Scientist: The target is the uncharacterized lipoprotein syc1174_c from Synechococcus sp.

Target sequence: CAVGGYAGDALPLARAIASVSDRLITHPNVMNGASLYWPLPNVAYVEGYALDRFAAGDWQLQPVHCNRIGLLLDAAIEPELRIRHQQVAEAAQATLGLSVTAAVITDAPLGVTLRQADSGSTWGTIDRPDSLLRAADQLLKAGCEAIAVIARFPDDPGAIALQDYRQGQGVDPLAGAEAVISHLIVREFQVPCAHAPALQPLPLDASISPRSAAEELGHTFLPCVLAGLSRAPRYRSATESIAESIRPESVDVVIAPETAIGGPGILHWAARGIPILAVAENRSTLDLRPVDLGVPVQHLQTHLEAVGWLAAYKAGLDPAALSPGDRRLSYLNHSVQQATSG

Starting minibinder: EESLEELKKLAEEIAKKLAEELAKELGVKVEVEVFVDGNRISILIYVTVDGKRKSYSIVVEADDPEKLAEEIKMFIEELLKELKEELE

Computed backbone of the complex, before any changes:
């Protein structure tokens, strides 16, 4: 869910949904928080490009016990900040028991720049996208199975928007550019990928939103990324024969914000006839009107309703039975003989 | 009114047309990619000059086809201006 872009704001929801699901597949911008702080054995982190390929039926997901993670460091990162990220990766390996098996510094600074237009749109540049891809290729050739990217982002990318986000308002101004970086790698190499921006430590702020503060506790964003990548399923072609894989045919329910129900992934799920729960509670700062898909979408006001829906579904109930009102039989013989009451 | 998929297709058409005009005017190689992330549309333009490729992107929260078209146009016009100055 797109819940205002707050760190950890999906963790209570992800835990609730996971408790009433056999398996939960999370989108990085919607359900990422639970897998970052409290690993849930039935939750799988899947990058957005890969999730679209899965929804389209092009890819299947192969569960793993533990990925060998490669650390991809932007050459633009200052030496002190680079050491901090190295220490965090080593600490995560030692204390969480995950595997960070190789690291590469890019052969050129990536040159990430960000500007925010007056309309609220984010404009971005990557000067050396091929340096990023060459570094990823080196990690994969060394046997890494998932890639954590640490790119040097501007410390003050449209400061007002970032400050609003830290105070619990608006959306993360970095998220769009982070998605571009992971998109490039997953599209090129078909491997799990996540991005942790390298920023100077933010100053102390007594008024910081607790959810935003959760992202800052480690002095970097890297531990959350590593936790998610450690158990991220591998992306495989749908034509491969893989035992115990997760296939799109095994998805029973899709939960999405109402503002996202018209996207290409959701349209693929709708075409499969899978129930789609559209939740209004996580509206973005722009109020988009719901779009008519031409297929059944269950509109819900709150995530609690989605949890209840899932619980009923898992119990073998038709969730519509919990709604007030009576349901009447429909006769297929031209409706000329309405069932008698009584 | 328009679904995100319809807006994505519109963005692809506009961005490809304008990027091809930019490529012709500057004599550079251009590639365009558009993808949806939640309620956001990302438009990526790759520009290759002398074998070196750069990536330029705009991320738009899509709510209106006319606004989307105008934002893409403004983005590519500014990109054209910046690239002209670099090449001159």
């Amino acid at each position: 869910c797109a819940v205002g872009g707050y760190a950890g704001d999906a963790l209570p929801l992800a835990r609730a949904i996971a408790s009433v699901s056999d398996r939960l597949i999370t989108h990085p911008n919607v359900m990422n928080g639970a897998s970052l702080y409290w690993p849930l054995p039935n939750v799988a982190y899947v990058e957005g490009y890969a999730l679209d390929r899965f929804a389209a039926g092009d890819w299947q997901l192969q569960p793993v016990h533990c990925n060998r993670i490669g650390l991809l460091l932007d050459a633009a990162i200052e030496p002190e900040l680079r050491i901090r990220h190295q220490q965090v990766a080593e600490a995560a390996q030692a204390t969480l028991g995950l595997s960070v098996t190789a690291a590469v510094i890019t052969d050129a600074p990536l040159g990430v720049t960000l500007r925010q237009a007056d309309s609220g749109s984010t404009w971005g540049t990557i000067d050396r996208p091929d340096s990023l891809l060459r570094a990823a290729d080196q990690l994969l050739k060394a046997g890494c199975e998932a890639i954590a990217v640490i790119a040097r982002f501007p410390d003050d990318p449209g400061a007002i928007a970032l400050q609003d986000y830290r105070q619990g308002q608006g959306v993360d101004p970095l998220a769009g550019a982070e998605a571009v970086i992971s998109h490039l790698i997953v599209r090129e190499f078909q491997v799990p990928c996540a991005h942790a921006p390298a920023l100077q430590p933010l100053p102390l702020d007594a008024s910081i939103s607790p959810r935003s503060a959760a992202e800052e506790l480690g002095h970097t964003f890297l531990p959350c990324v590593l936790a998610g990548l450690s158990r991220a399923p591998r992306y495989r072609s749908a034509t491969e024969s893989i035992a115990e894989s997760i296939r799109p045919e095994s998805v029973d329910v899709v939960i999405a914000p109402e503002t996202a129900i018209g996207g290409p992934g959701i349209l693929h799920w709708a075409a499969r006839g899978i129930p789609i729960l559209a939740v209004a509670e996580n509206r973005s700062t722009l109020d988009l009107r719901p779009v008519d898909l031409g297929v059944p979408v269950q509109h819900l006001q709150t995530h609690l309703e989605a949890v209840g829906w899932l619980a009923a579904y898992k119990a073998g109930l038709d969730p519509a039975a919990l709604s007030p009102g009576d349901r009447r039989l429909s006769y297929l013989n031209h409706s000329v003989q309405q069932a008698t009451s009584g | 009114e328009e679904s995100l998929e319809e807006l994505k297709k519109l963005a692809e058409e506009i961005a490809k047309k304008l990027a091809e005009e930019l490529a012709k005017e500057l004599g550079v190689k251009v590639e365009v990619e558009v993808f949806v992330d939640g309620n956001r549309i990302s438009i990526l333009i790759y520009v290759t000059v002398d074998g070196k490729r750069k990536s330029y992107s705009i991320v738009v929260e899509a709510d209106d086809p006319e606004k989307l078209a105008e934002e893409i146009k403004m983005f590519i016009e500014e990109l054209l201006k910046e690239l002209k100055e670099e090449l001159e």

Colleague: Every structure and outcome here is a computed prediction, with no lab measurement behind it.

Scientist: Would p.Asn39Ser with p.Ser57Phe in the binder be a gain or a loss for binding?

Colleague: A predicted gain, so this candidate becomes the parent sequence. Binder position 57, on strand 3, keeps its backbone hydrogen bond to target Gly124, while the new ring nestles among target Leu114, Gly124, Thr125, Ile126, Ala177 and Val180. The binder's loop residue 39 loses its hydrogen bond to target Ser284. Filling that largely nonpolar patch plausibly helps, though neither substitution is tested alone.

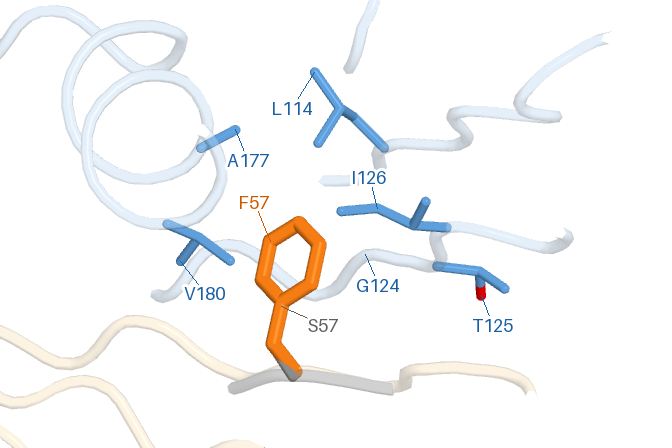
Binder p.Ser57Phe, old side chain gray and new orange, with target residues including Leu114, Ile126 and Val180 in blue. The close-ups each come from a single predicted structure, whose polar contacts are dashed; the text follows the consensus of the predictions, so the two can differ.

Scientist: Does the p.Leu4Glu, p.Ser39Asn variant bind more tightly than the parent sequence?

Colleague: No; predicted binding is weaker. Binder Leu4, in helix 1, rests against target Ala260, Gly263 and Leu288. Glutamate instead hydrogen-bonds to target His268 but lies near the negative target Asp52, and binder Glu5 loses its backbone bond to target Gly262. Lost nonpolar contact and repulsion may be responsible, although binder Asn39, now against target Leu286, changes too.

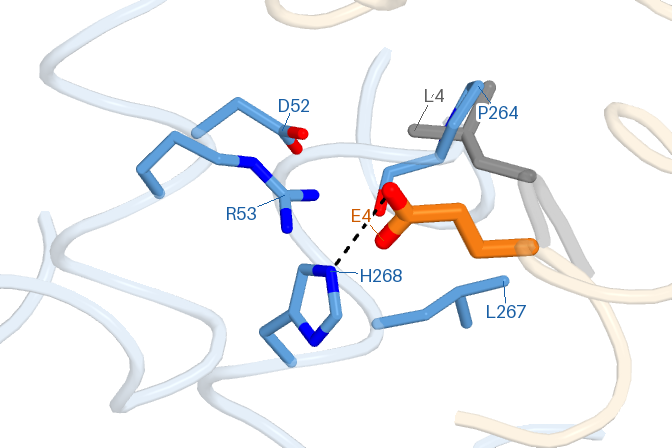
Binder p.Leu4Glu, with the old binder laid onto the new pose, near target Asp52, Pro264 and His268.

Scientist: Suppose p.Asp37Arg and p.Ser39Asp were introduced. What would happen to binding?

Colleague: Probably little change, by prediction, so neither is kept. On strand 1, binder residue 37 trades a hydrogen bond with target His27 for one with target His183 and a salt bridge to target Asp52. Binder Asp39 hydrogen-bonds to target Thr259 and Ser284. Binder Glu82 loses its salt bridge to target Arg115, perhaps offsetting these additions.

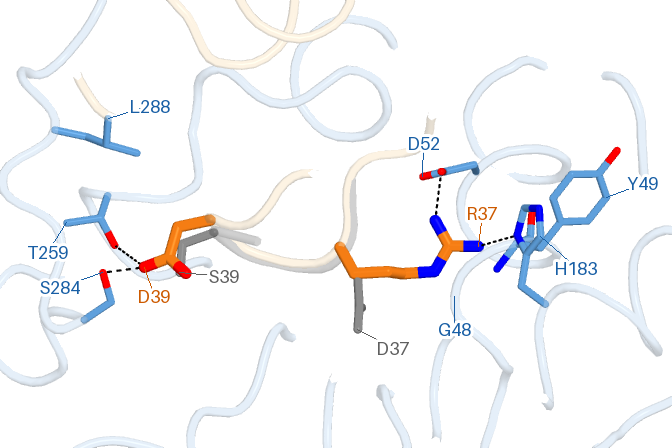
Binder p.Asp37Arg and p.Ser39Asp with target Asp52, His183, Thr259 and Ser284.

Scientist: Verdict on p.Ser39Asp with p.Ser42Phe?

Colleague: Predicted neutral, and the parent sequence stays. Binder Ser42, on strand 2, only grazes target Val180, whereas phenylalanine covers target Gly176, Ala179 and Val180. Binder Asp39 hydrogen-bonds to target Thr259. However, binder Phe35 leaves target Val180, so one ring may simply replace another.

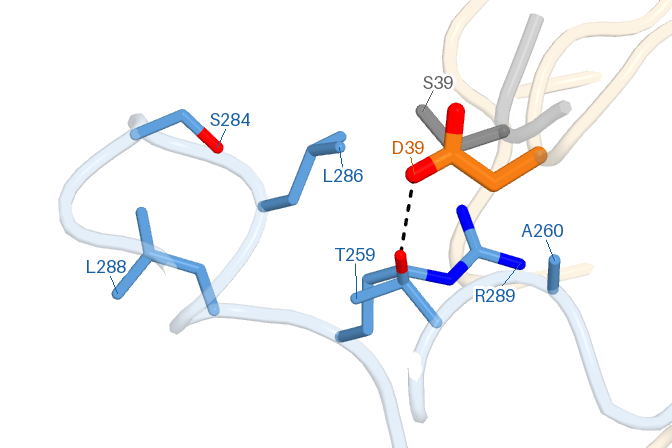
Binder p.Ser39Asp with target Thr259, Ala260 and Leu286.

Scientist: True or false: combining p.Asp37Arg, p.Ser39Asp, p.Ser42Phe, p.Glu61Val and p.Leu79Met changes binding very little.

Colleague: False, narrowly; predicted binding improves slightly, and all five enter the parent sequence. Binder Arg37, Asp39 and Phe42 make much the same contacts as in the earlier candidates. Binder loop residue 61 moves from target Val171 and Leu286 to target Gly120 and Ser121, with a backbone hydrogen bond to the latter. Binder residue 79, in helix 2, has no lasting target contact either way. No single substitution can take the credit.

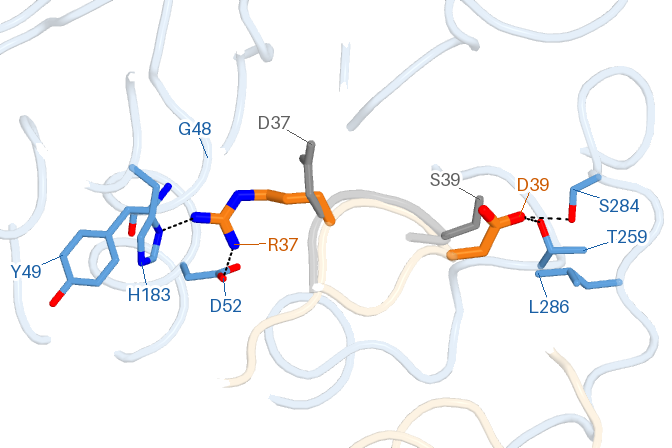
Binder p.Ser39Asp and p.Asp37Arg with target Thr259, Ser284, Asp52 and His183.

Scientist: Will the target be bound less tightly after p.Thr48Tyr, p.Ser55Leu and p.Met79Leu?

Colleague: No, about equally tightly in the prediction, so none is kept. On strand 3, binder Leu55 gives up serine's side-chain hydrogen bond to target Ile126, keeps the backbone one, and adds nonpolar contact with target Ile126 and Leu184. That may be an even trade. Binder positions 48, on strand 2, and 79 remain without steady target contact.

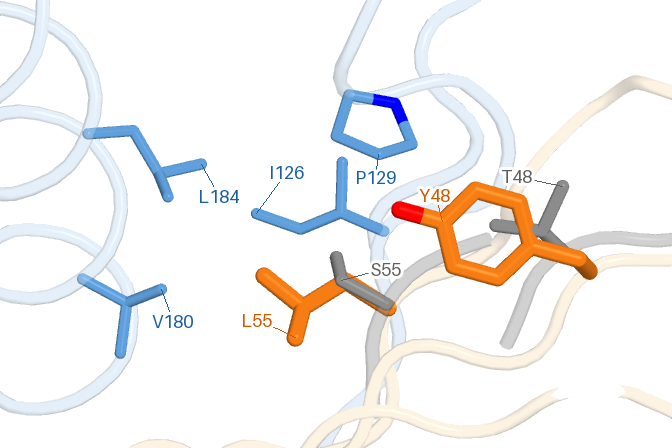
Binder p.Ser55Leu and p.Thr48Tyr with target Ile126, Pro129 and Leu184.

Scientist: Would p.Ser55Leu, p.Glu71Asp and p.Glu82Met be a gain or a loss?

Colleague: Neither one, as modelled, and the parent sequence stands. Binder Leu55 makes the same trade. In helix 2, the shorter binder Asp71 still hydrogen-bonds to target Ser119 and Ser121, while binder residue 82 has no stable target partner before or after.

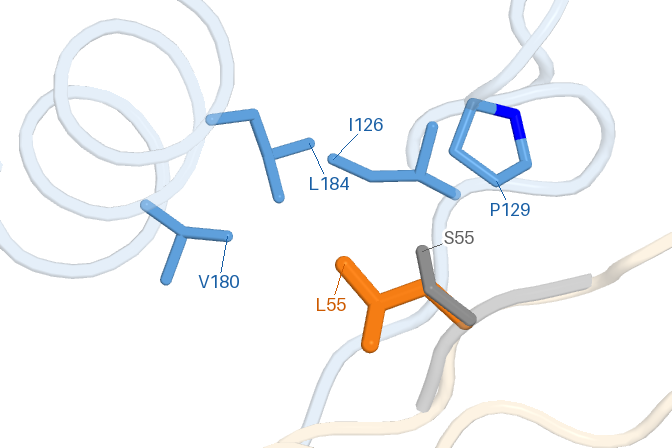
Binder p.Ser55Leu with target Ile126, Pro129, Val180 and Leu184.

Scientist: Does a candidate with just p.Ser55Leu and p.Met79Leu bind more tightly?

Colleague: No, predicted binding is essentially unchanged, so it is set aside. Binder Leu55 again reaches target Leu184, and binder Leu79 stays off the interface. Binder Arg37 switches its salt bridge from target Asp52 to Glu47, suggesting that its pairing is flexible.

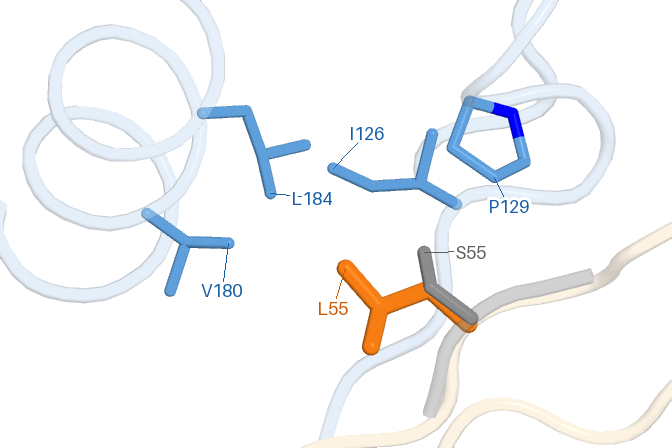
Binder p.Ser55Leu beside target Ile126, Pro129 and Leu184.

Scientist: Suppose p.Arg37Asp joined p.Ser55Leu and p.Met79Leu. What then?

Colleague: Little change in binding is expected, and the parent sequence is retained. Binder Asp37 returns to target His27, giving up target Asp52 and His183, while both leucines behave as before. The arginine's salt bridge therefore looks dispensable.

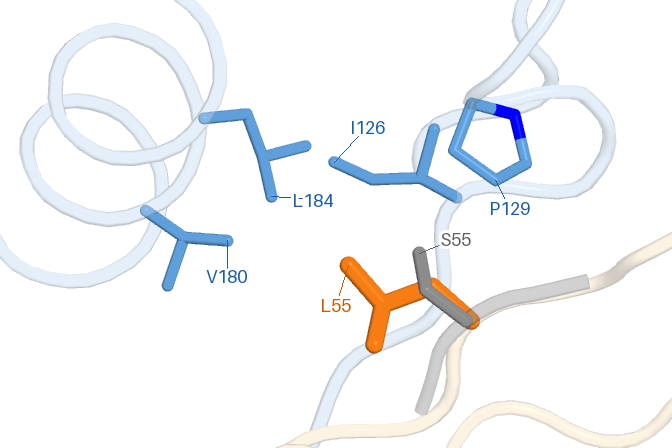
Binder p.Ser55Leu near target Ile126, Val180 and Leu184.

Scientist: Verdict on p.Val36Ile with p.Ser55Leu?

Colleague: Slightly beneficial in the prediction, and both join the parent sequence. On strand 1, binder Ile36 touches target Pro264 just as valine does, and binder Leu55 lies against target Ile126, Pro129 and Leu184. Extra nonpolar bulk may help, but the same leucine appears in neutral candidates, so the contacts don't clearly explain the difference.

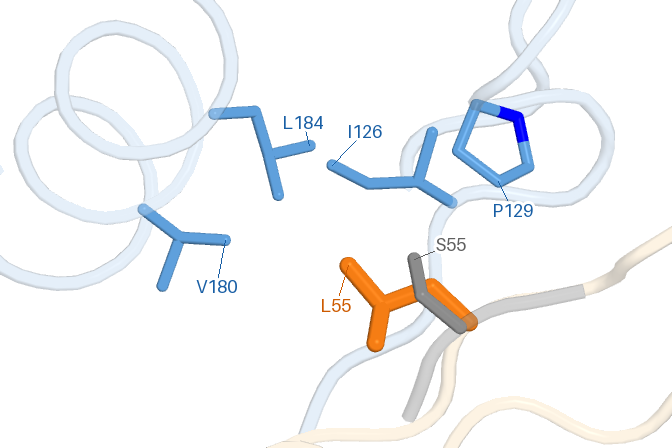
Binder p.Ser55Leu among target Ile126, Pro129 and Leu184.

Scientist: True or false: p.Ile36Val, p.Val61Glu and p.Met79Leu together change binding very little.

Colleague: True, as computed, so the parent sequence holds. Binder Val36 still meets target Pro264, and binder Leu79 has no steady contact. Binder Glu61 loses valine's hold on target Gly120 and Ser121, suggesting that those loop contacts are not essential.

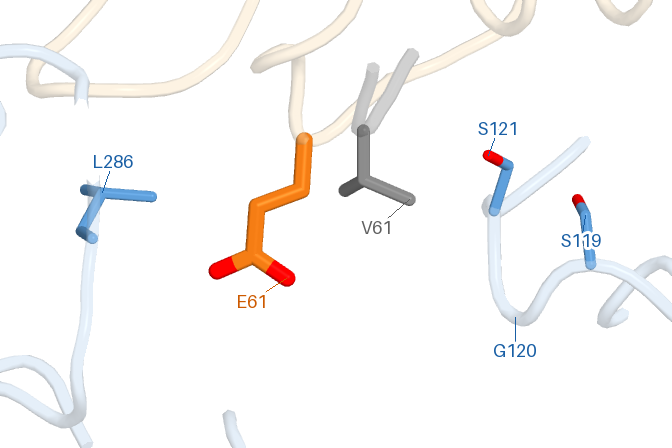
Binder p.Val61Glu with target Ser119, Gly120 and Ser121.

Scientist: Will the target be bound less tightly after p.Ile36Val and p.Arg40Tyr?

Colleague: No, about equally tightly by prediction, and neither is adopted. Binder Val36 keeps target Pro264. On strand 2, binder Tyr40 leans on target Leu286, which arginine only brushes. Meanwhile binder Val61 loses its hydrogen bond to target Ser121, so small changes may cancel.

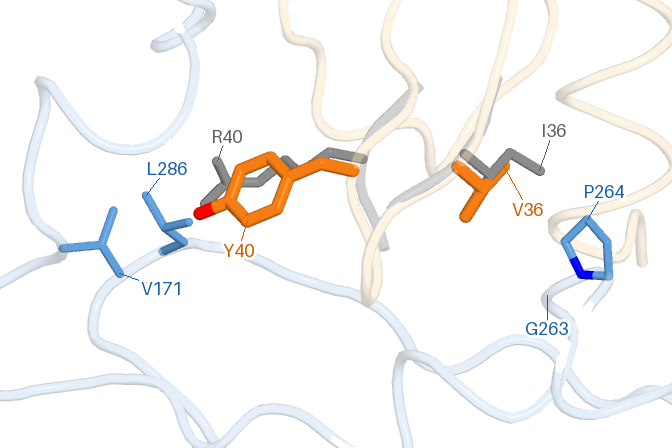
Binder p.Ile36Val and p.Arg40Tyr with target Val171, Pro264 and Leu286.

Scientist: Would p.Phe75Ser be a gain or a loss?

Colleague: A slight predicted loss, so phenylalanine stays. Binder position 75, in helix 2, touches target Trp123 either way, but serine offers the indole far less nonpolar surface. Binder Ile58 also loses contact with that tryptophan, and binder Val59 no longer nestles against target Thr122 and Gly176. The phenyl ring may thus support the neighbouring strand's fit.

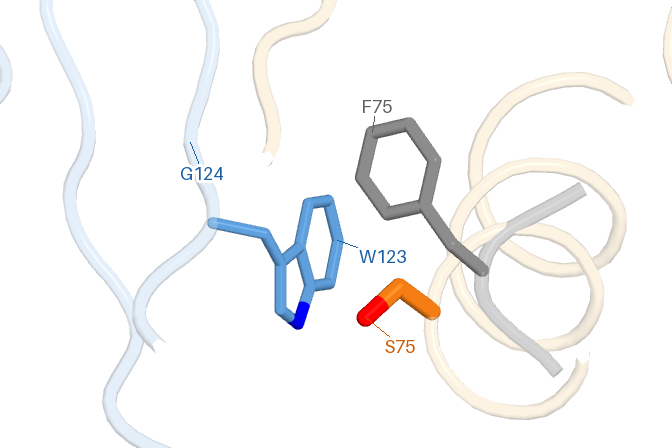
Binder p.Phe75Ser with target Trp123 and Gly124.

Scientist: Does the p.Ile36Val, p.Val59Ile variant bind more tightly?

Colleague: No, modelled binding is essentially unchanged, and neither is kept. On strand 3, binder Ile59 retains the backbone bond to target Thr122 and contact with target Gly176, its extra carbon finding no new partner. Binder Val36 again meets target Pro264.

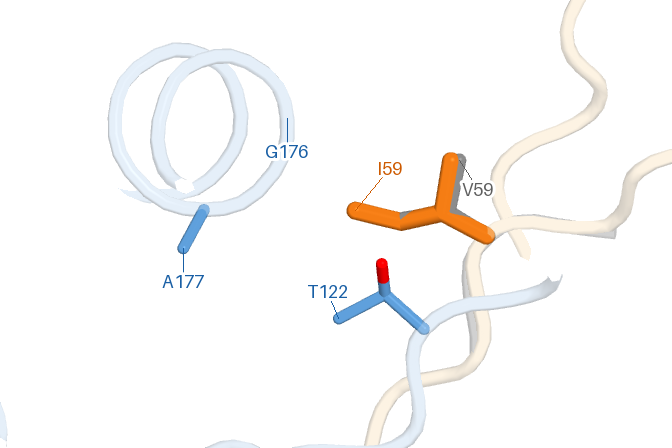
Binder p.Val59Ile with target Thr122, Gly176 and Ala177.

Scientist: Which design is best overall?

Colleague: The one carrying p.Val36Ile, p.Asp37Arg, p.Asn39Asp, p.Ser42Phe, p.Ser55Leu, p.Ser57Phe, p.Glu61Val and p.Leu79Met. It is predicted to be far better than the start, with a confidently modelled interface.

Final sequence: EESLEELKKLAEEIAKKLAEELAKELGVKVEVEVFIRGDRIFILIYVTVDGKRKLYFIVVVADDPEKLAEEIKMFIEEMLKELKEELE

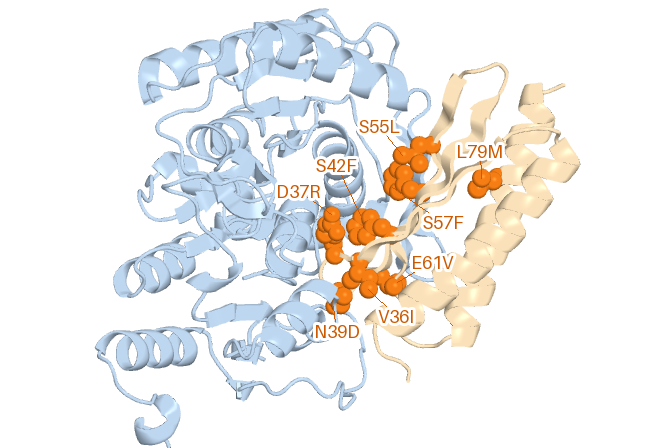
The whole final complex, target pale blue and binder pale orange, with side chains that differ from the start as orange spheres.

Scientist: What does this target want from a binder?

Colleague: The predictions favor a strand whose backbone pairs with target Ile126, Gly124 and Thr122 through binder positions 55, 57 and 59. Phenylalanine at 57, reaching the nonpolar patch around target Leu114 and Val180, is part of the clearest gain. Binder 55 accepts serine or leucine, and 59 valine or isoleucine.

They also favor an aromatic ring at binder 75 against target Trp123, and probably a nonpolar residue at binder 4. Around this core, binder Glu33, Arg53, Lys54 and Glu78 pair with target Arg187, Asp130, Asp127 and Arg115, respectively, though none of the four is varied. Binder positions 36, 37, 40 and 61 look tolerant. The predictions argue against shrinking binder 75 to serine and, less certainly, against an acid at binder 4 near target Asp52.